Redesigning an antibody against an AraC family regulator

The target is an AraC family transcriptional regulator from Streptomyces, possibly a single domain of it: MVDCGLEWDAIVITPLKRGLAALTHLALPIDRGYPVLADYVRQELIVHVRAGTARRCTAQGTRSLTTGSWLLMPTGQRGSLSATWLSTPHPTRPRFVDPGELSDALRHVDQTGAA

The starting antibody Fv, numbered sequentially along each chain, is: VH: QVQLQQSGAELVKPGASVKLSCKASGYTSTSDFTYWVKQRPGQGLEWIGEIDLEYGDSNFNEKFKSKATLTVDKSSSTAYMQLSSLTSEDSAVYYCTRGVNMKYWGQGTLVTVSA VL: DIQMTQSPASLSVSVGETVTITCRASENIIYWVAWYQQKQGKSPQLLVYAADYLEDGVPSRFSGSGSGTQYSLKINSLQSEDFGSYYCQHYFRIHTTFGGGTKLEIK

Backbone model:
Amino acid sequence: MVDCGLEWDAIVITPLKRGLAALTHLALPIDRGYPVLADYVRQELIVHVRAGTARRCTAQGTRSLTTGSWLLMPTGQRGSLSATWLSTPHPTRPRFVDPGELSDALRHVDQTGAA
Amino acid sequence: QVQLQQSGAELVKPGASVKLSCKASGYTSTSDFTYWVKQRPGQGLEWIGEIDLEYGDSNFNEKFKSKATLTVDKSSSTAYMQLSSLTSEDSAVYYCTRGVNMKYWGQGTLVTVSA
Amino acid sequence: DIQMTQSPASLSVSVGETVTITCRASENIIYWVAWYQQKQGKSPQLLVYAADYLEDGVPSRFSGSGSGTQYSLKINSLQSEDFGSYYCQHYFRIHTTFGGGTKLEIK
Repeated sequence: MVDCGLEWDAIVITPLKRGLAALTHLALPIDRGYPVLADYVRQELIVHVRAGTARRCTAQGTRSLTTGSWLLMPTGQRGSLSATWLSTPHPTRPRFVDPGELSDALRHVDQTGAA
Repeated sequence: QVQLQQSGAELVKPGASVKLSCKASGYTSTSDFTYWVKQRPGQGLEWIGEIDLEYGDSNFNEKFKSKATLTVDKSSSTAYMQLSSLTSEDSAVYYCTRGVNMKYWGQGTLVTVSA
Repeated sequence: DIQMTQSPASLSVSVGETVTITCRASENIIYWVAWYQQKQGKSPQLLVYAADYLEDGVPSRFSGSGSGTQYSLKINSLQSEDFGSYYCQHYFRIHTTFGGGTKLEIK
């Protein structure tokens, strides 16, 4: 299901709390069109990135999804019923988190370790 | 590192307009929003609004929506704020900031509205 | 808009004392809180972001804490250079707001 006519990749971060800490470290502006979802059932954070760039995120504990690959996924996987928008896509602007910056934020959070 | 250079102090008469500038230099992150903050003498900090340097989209504190106009010049990495119909209540220091956690602050521009 | 209620408005304390400043948000802001120090005549400077992450170069006597709607900035063993004003800010939603500020004065 493609809502905006733009293709995108996604980075799935596990566990959810780790992903939230990375977004916080990155100081990501919520509600400004950088698409981010939380899946509370699977305890995953789903961050959209520009199509073709997901592999630039090399941090451990992540997996990549491409727009093409989700067309082959089971019904519900793409738009998980447990997933909730933390930051909805901008209606007209292609705003995406940079996967390299996200990767660096994840490594930082992992190294400083929450408690 | 990002540095923000703001335009010089302004002494203006009531009813006039003033246009303040904020030029960014150095490294920038995924977020290209410039934020504007007002501080009256002896008072706290008040968010005026923000503008996306890439696309020129803006959001405002409702209190300032009719007072302030935000624009950008992407090629020079400069954000502008025009304050209109100035009164003594507009006498303040005005800051520009970058980063959603407002890590980078300009030096401030003093605007004095005096007959 | 999310309101940030900061307390106390002012403190008079001695060097070496421990200070705690608090901020209450009108709704859950999920750790999206920053703390700033502003010395007289200067721009604010970021001390803490994400509720409890210390900005590079900030002395370790500063610490942040909190969750949900309640957040705090703590200064252990106050130094003479720590006097000034302190502000909390949420950056969870578009309409970011600041707390009213805390003026920290030498006793």

All structures and binding effects here are computed predictions; none is measured.

1. What does light-chain Y31I do? Predicted binding is about the same. Tyr31 only grazes the target's Thr24, whereas isoleucine packs against its Lys17 and Leu20. These helix contacts bring no clear benefit, and the starting design remains the baseline.

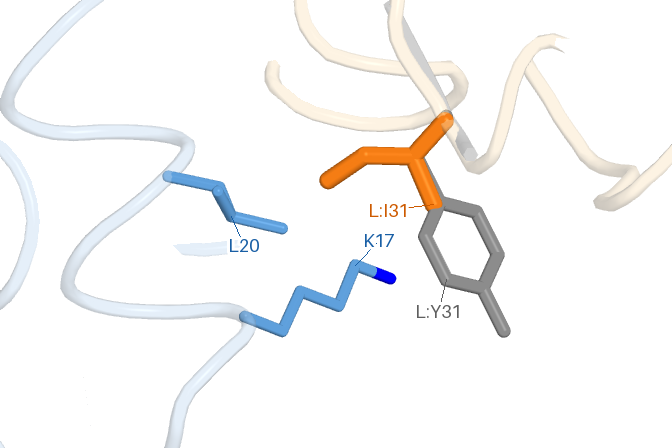
Light-chain Y31I beside the target's Lys17 and Leu20, with the old side chain gray, the new one orange and target residues blue. Here and below, any dashes link polar atoms that lie close in one sampled model; some don't hold up in repeat predictions, and the text doesn't count them.

2. How does heavy-chain Y55E fare? Predicted affinity is higher. Tyr55, in CDR-H2, rests against the target's Arg93 and Pro94; glutamate instead forms salt bridges with Arg93 and Arg95. A negative charge plausibly suits this positive loop, and the change enters the baseline.

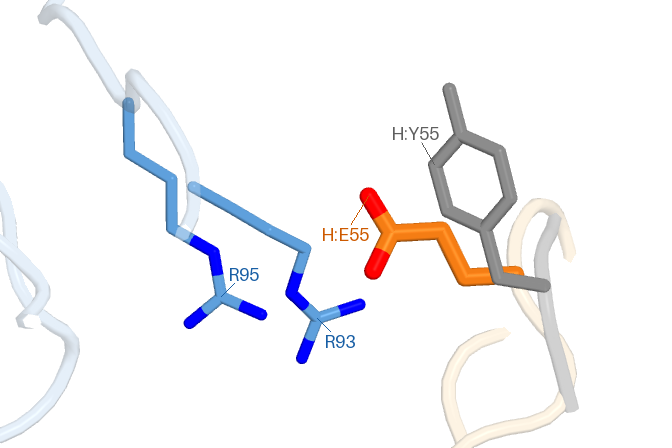
Heavy-chain Y55E with the target's Arg93 and Arg95.

3. What follows from heavy-chain T30H and F33D together? Predicted binding is far weaker. His30 keeps threonine's hydrogen bond to the target's Glu101 and adds packing on Leu26 and Leu28. Asp33 replaces phenylalanine's packing on target Arg32 with a salt bridge, while heavy-chain Asp57 loses its bridge to target Arg93. The new charge may not repay the lost ring, though either change could be responsible.

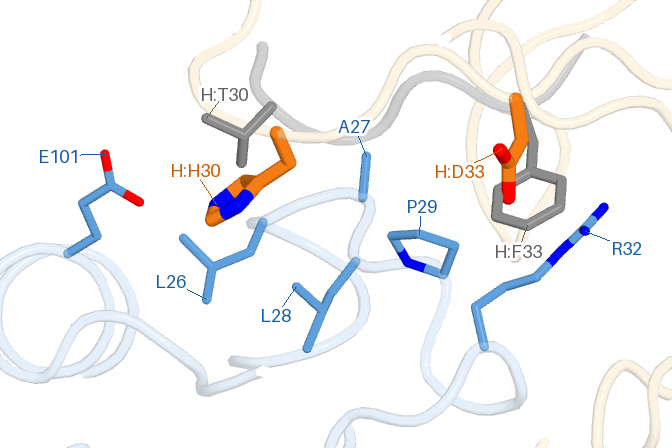
Heavy-chain T30H and F33D near the target's Leu26, Leu28, Arg32 and Glu101.

4. Where do light-chain Y53I and Y91M leave us? Predicted affinity hardly moves. Tyr53 packs on the target's Ala21, Val109, Thr112 and Gly113, a patch isoleucine only brushes. Met91 keeps tyrosine's contact with target Ala27 but loses its hydrogen bond and packing at Thr24. New contacts elsewhere may compensate. The baseline stands.

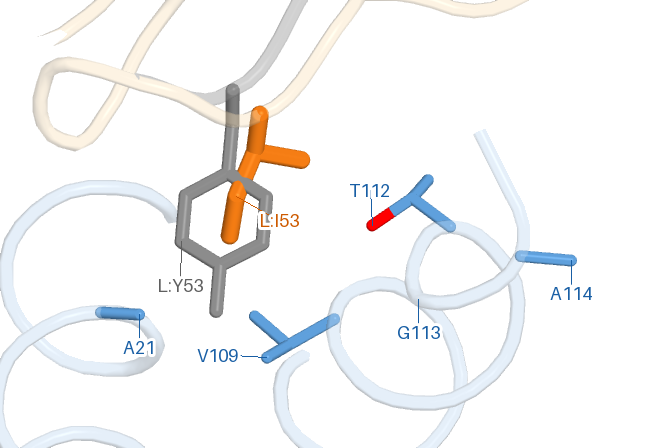
Light-chain Y53I facing the target's Ala21, Val109 and Thr112.

5. And heavy-chain N59L with light-chain A50F? Predicted binding becomes much weaker. Position 59 scarcely reaches the target's Arg32 with either side chain. Ala50 sits against target Thr24, and phenylalanine spreads onto Lys17, Leu20 and Ala21 too, while light-chain Arg93 and Ile94 come off target Asp31. The bulky ring may shift the antibody, but it is not tested alone.

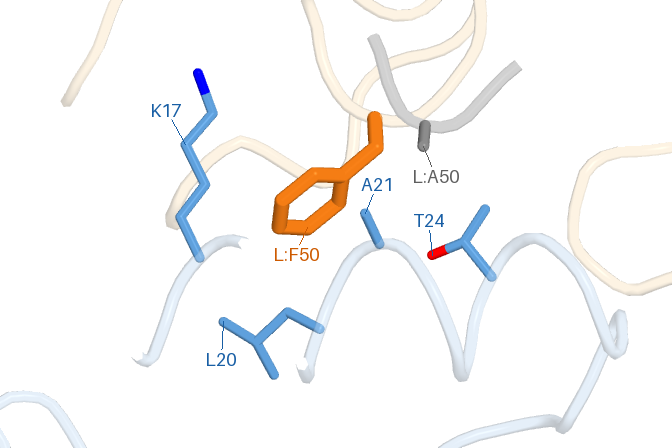
Light-chain A50F against the target's Lys17, Leu20, Ala21 and Thr24.

6. What happens with heavy-chain N59Y and light-chain Y49L? Predicted affinity is far lower. Asn59 is marginal to the interface, whereas framework Tyr49 packs on the target's His25 and hydrogen bonds to His108. Leucine cannot make that bond, which may matter, but the variant has no reliable modelled placement, so its contacts are unknown.

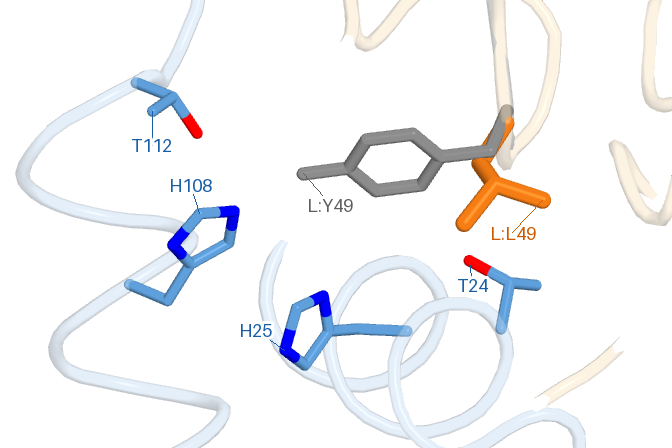
Light-chain Y49L laid onto the earlier design's pose, near the target's His25 and His108.

7. How do heavy-chain E50R and light-chain R93W behave? They give weaker predicted binding. The charge reversal swaps a salt bridge to the target's Arg32 for one to Asp31. Light-chain Arg93 packs on that aspartate, but tryptophan only skims the target's Ile30, Trp85 and Leu86. Heavy-chain Asp52 and Asp57 now pair with target Arg32, and Asp57 releases target Arg93, suggesting a less favorable charge network.

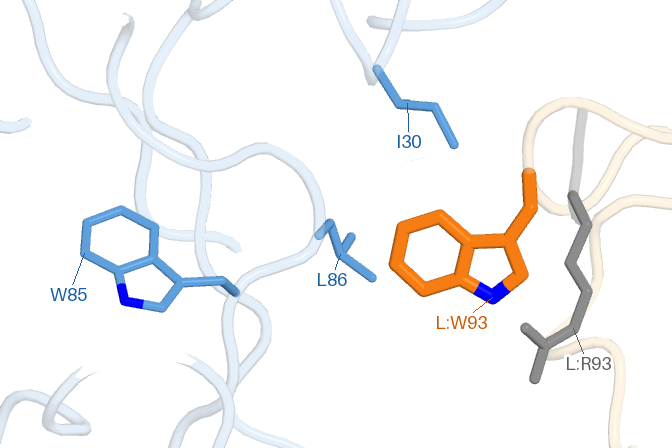
Light-chain R93W near the target's Ile30, Trp85 and Leu86.

8. What about heavy-chain F33Y with light-chain I94L? Predicted affinity is lower. Tyr33 keeps the ring's packing on the target's Arg32 and adds Pro29. Ile94 packs on the target's Pro29, Asp31 and Arg32 and makes a backbone hydrogen bond to Asp31; leucine retains only Arg32. Isoleucine's branching may fit this loop better, though the added hydroxyl could also contribute.

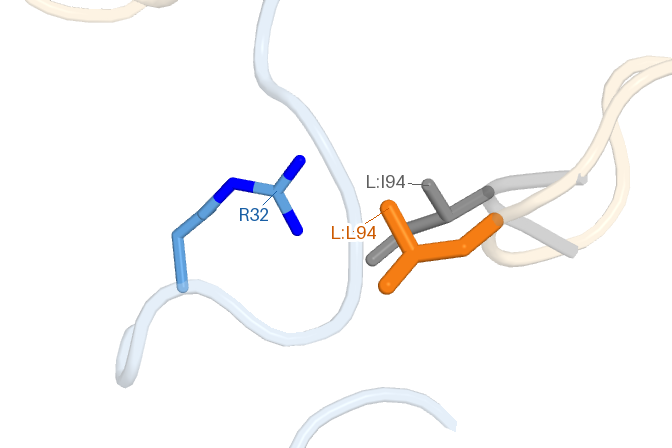
Light-chain I94L beside the target's Arg32.

9. What is the effect of light-chain Y53F alone? Predicted binding is far weaker. Phenylalanine keeps tyrosine's packing on the target's Ala21, Val109 and Gly113, trading Thr112 for Lys17, and light-chain Arg93 leaves target Asp31. These shifts do not explain so large a drop. Nor does the missing hydroxyl by itself, since isoleucine also lacks it in trial 4.

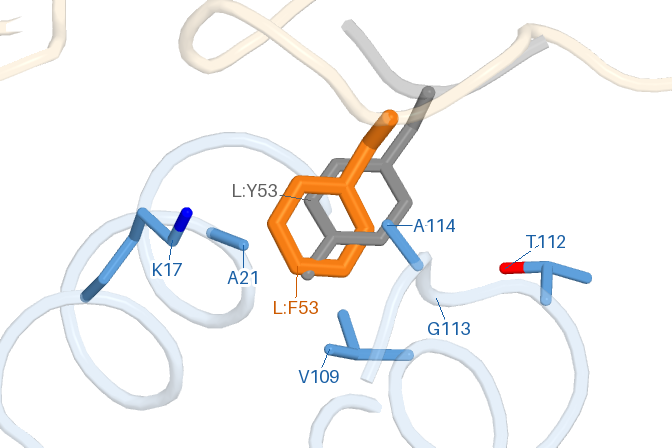
Light-chain Y53F among the target's Lys17, Ala21, Val109, Thr112 and Gly113.

10. What comes of heavy-chain V100A and N101A? The pair has lower predicted affinity. In the baseline, both CDR-H3 residues lightly touch the target between Thr24 and Ala27. Ala100 now packs on Ala27, Ala101 grazes Thr24, and light-chain Arg93 again leaves target Asp31. Shortening both may leave space unfilled in this setting, though the contacts give little evidence.

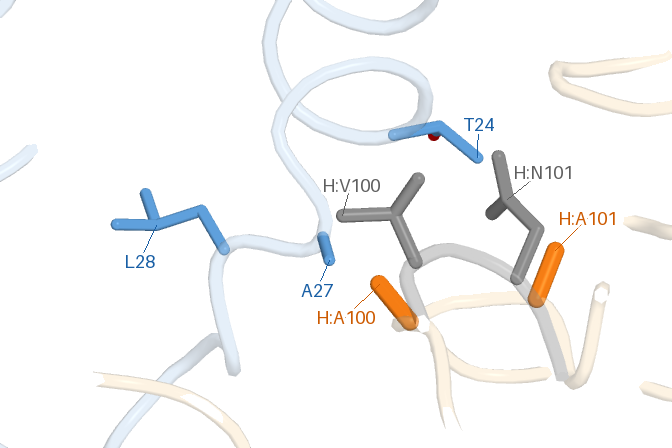
Heavy-chain V100A and N101A near the target's Thr24, Ala27 and Leu28.

11. How does light-chain I30V turn out? Predicted binding weakens. Isoleucine lies loosely near the target's Leu20, Tyr40 and Leu86; valine packs on Tyr40 alone, and light-chain Arg93 loses target Asp31. The longer side chain may span this hydrophobic patch better.

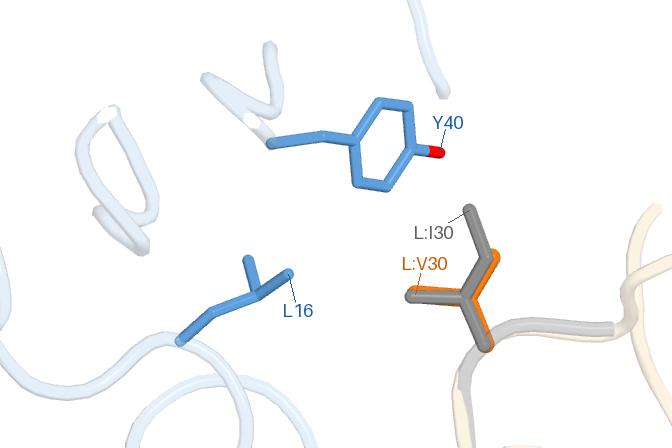
Light-chain I30V with the target's Leu16 and Tyr40.

12. Now, what of heavy-chain V100A with light-chain W32L? Predicted binding is stronger. Ala100 turns valine's glancing contacts into packing on the target's Ala27. Trp32 covers the target's Leu20, Leu23, Thr24, Ile30 and Leu86, while leucine packs only on Leu20. Light-chain Asp56 gains a hydrogen bond to target His108. The smaller side chains may let the antibody seat differently, and both join the baseline.

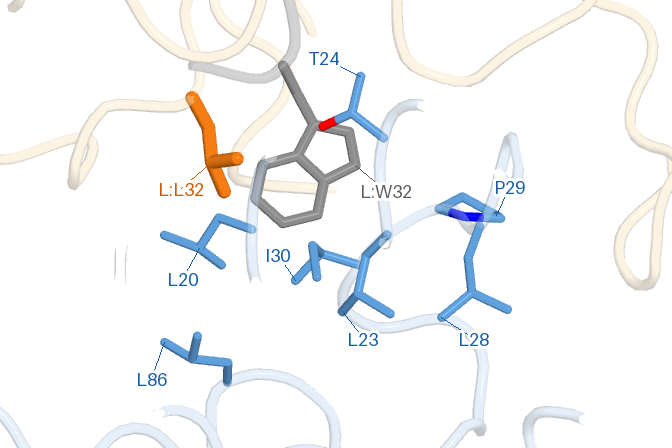
Light-chain W32L among the target's Leu20, Leu23, Thr24, Ile30 and Leu86.

13. What results from heavy-chain S31T and light-chain Y53Q? Predicted affinity falls. Thr31 firms up serine's light contacts, hydrogen bonding to the target's Leu26 backbone and packing on Tyr34. Gln53 keeps tyrosine's contact with target Ala21 but gives up Val109 and Gly113, and neighboring light-chain Tyr49, Asp52 and Asp56 lose contacts too. Glutamine may suit this nonpolar patch poorly, though the pairing leaves that uncertain.

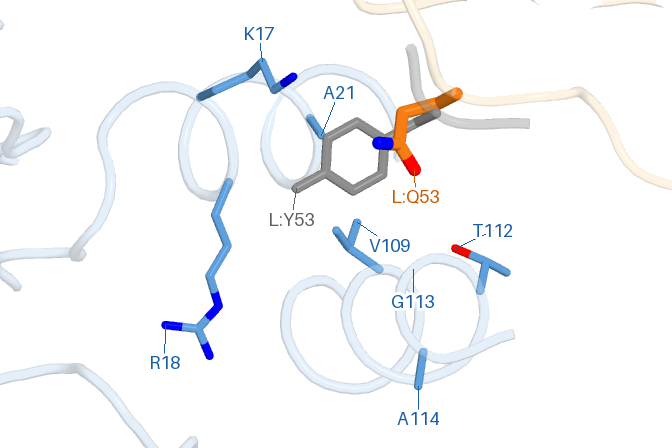
Light-chain Y53Q near the target's Ala21, Val109 and Gly113.

14. What do heavy-chain E55Y and N101A bring? Predicted affinity is higher. The restored tyrosine packs on the target's Arg93 without glutamate's salt bridges to Arg93 and Arg95, and alanine loosens asparagine's contact with target Thr24. The contacts do not explain the gain. Both alanines from trial 10 are now present, so their value seems to depend on the surrounding residues. This pair enters the baseline.

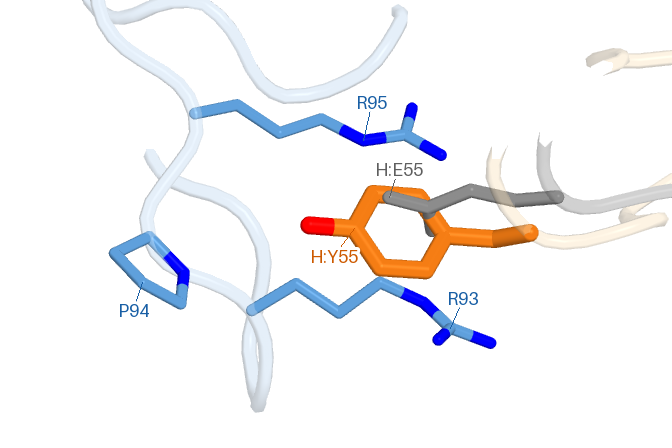
Heavy-chain E55Y beside the target's Arg93, Pro94 and Arg95.

15. How do heavy-chain D32K and D57E compare with the baseline? Predicted binding is essentially unchanged. Position 32 has no lasting target contact with either charge, and Glu57 preserves aspartate's salt bridges to the target's Arg93 and Arg95. Charge seems to matter more than length at 57. Neither change is kept.

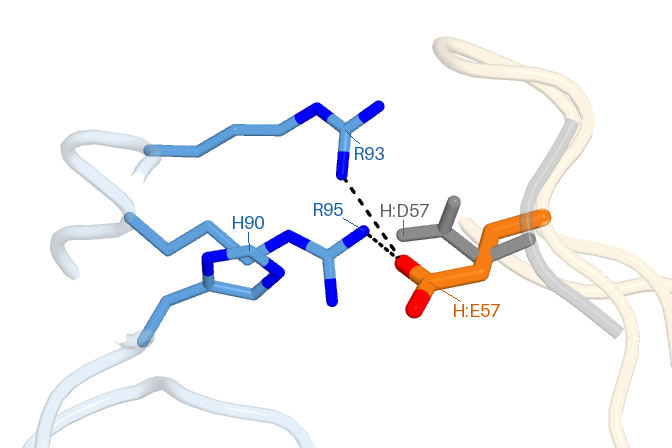
Heavy-chain D57E with the target's His90, Arg93 and Arg95.

16. What happens with heavy-chain T30S and light-chain Y31F? Predicted affinity stays about level. Thr30 packs on the target's Leu28 and Tyr34 and hydrogen bonds to Glu101, whereas serine only brushes Tyr34 and Glu101. Phe31 packs on target Lys17 as tyrosine does. The thinner contacts carry no clear cost, and the baseline is unchanged.

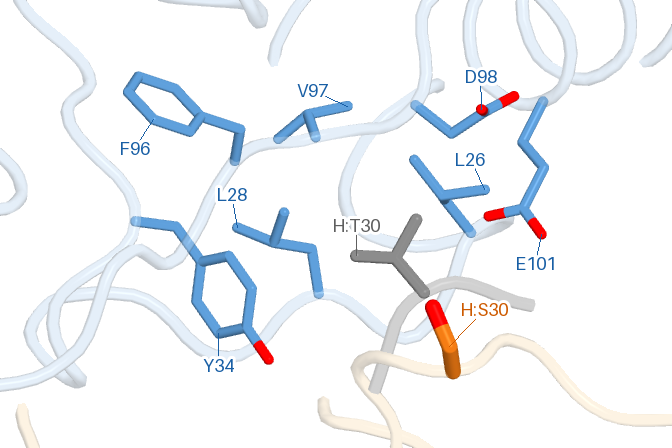
Heavy-chain T30S near the target's Leu28, Tyr34 and Glu101.

The best design comes from trial 14 and has far stronger predicted binding than the start, with a confidently modelled interface. It carries heavy-chain V100A and N101A and light-chain W32L, with heavy-chain position 55 back to tyrosine: VH: QVQLQQSGAELVKPGASVKLSCKASGYTSTSDFTYWVKQRPGQGLEWIGEIDLEYGDSNFNEKFKSKATLTVDKSSSTAYMQLSSLTSEDSAVYYCTRGAAMKYWGQGTLVTVSA VL: DIQMTQSPASLSVSVGETVTITCRASENIIYLVAWYQQKQGKSPQLLVYAADYLEDGVPSRFSGSGSGTQYSLKINSLQSEDFGSYYCQHYFRIHTTFGGGTKLEIK

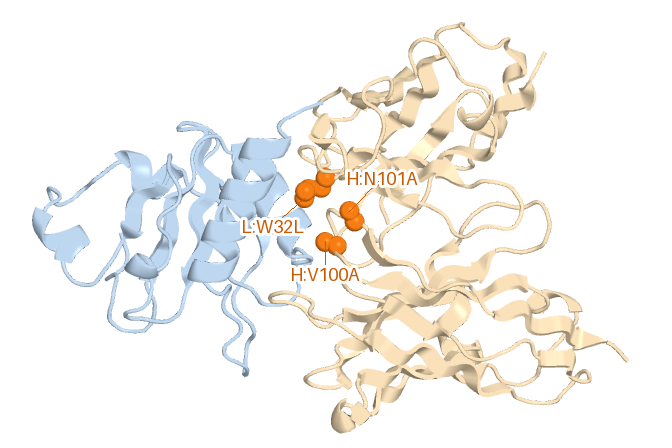
The whole final complex, with the target pale blue, the binder pale orange and side chains that differ from the start as orange spheres.

What, then, does this target want? The predictions favor acidic side chains facing its arginines: heavy-chain Glu50 at Arg32, Asp52 at Arg95, and aspartate or glutamate at 57 for Arg93 and Arg95, with position 55 accepting tyrosine or glutamate. Heavy-chain Phe33 and light-chain Ile94 pack on target Arg32, while heavy-chain Tyr27 and Thr30 hydrogen bond to target Glu101, though serine is tolerated at 30.

Along the target's helices, the predictions favor light-chain tyrosines at 49 and 53 against Ala21 and Val109, a small Ala50 between them, and Ile30 at the nearby Tyr40 and Leu86. Light-chain Asp52 and Asp56 supply polar contacts to target Lys17 and His108. Leucine at light-chain 32 and alanines at heavy-chain 100 and 101 are favored as a set.

The clearest changes to avoid are light-chain Y53F and I30V, each of which lowers predicted affinity alone. Bulk at light-chain 50, leucine at light-chain 49 or 94, aspartate at heavy-chain 33 and charge reversal at heavy-chain 50 are suspect, but are tested only in pairs. Throughout, more contact does not reliably mean stronger predicted binding.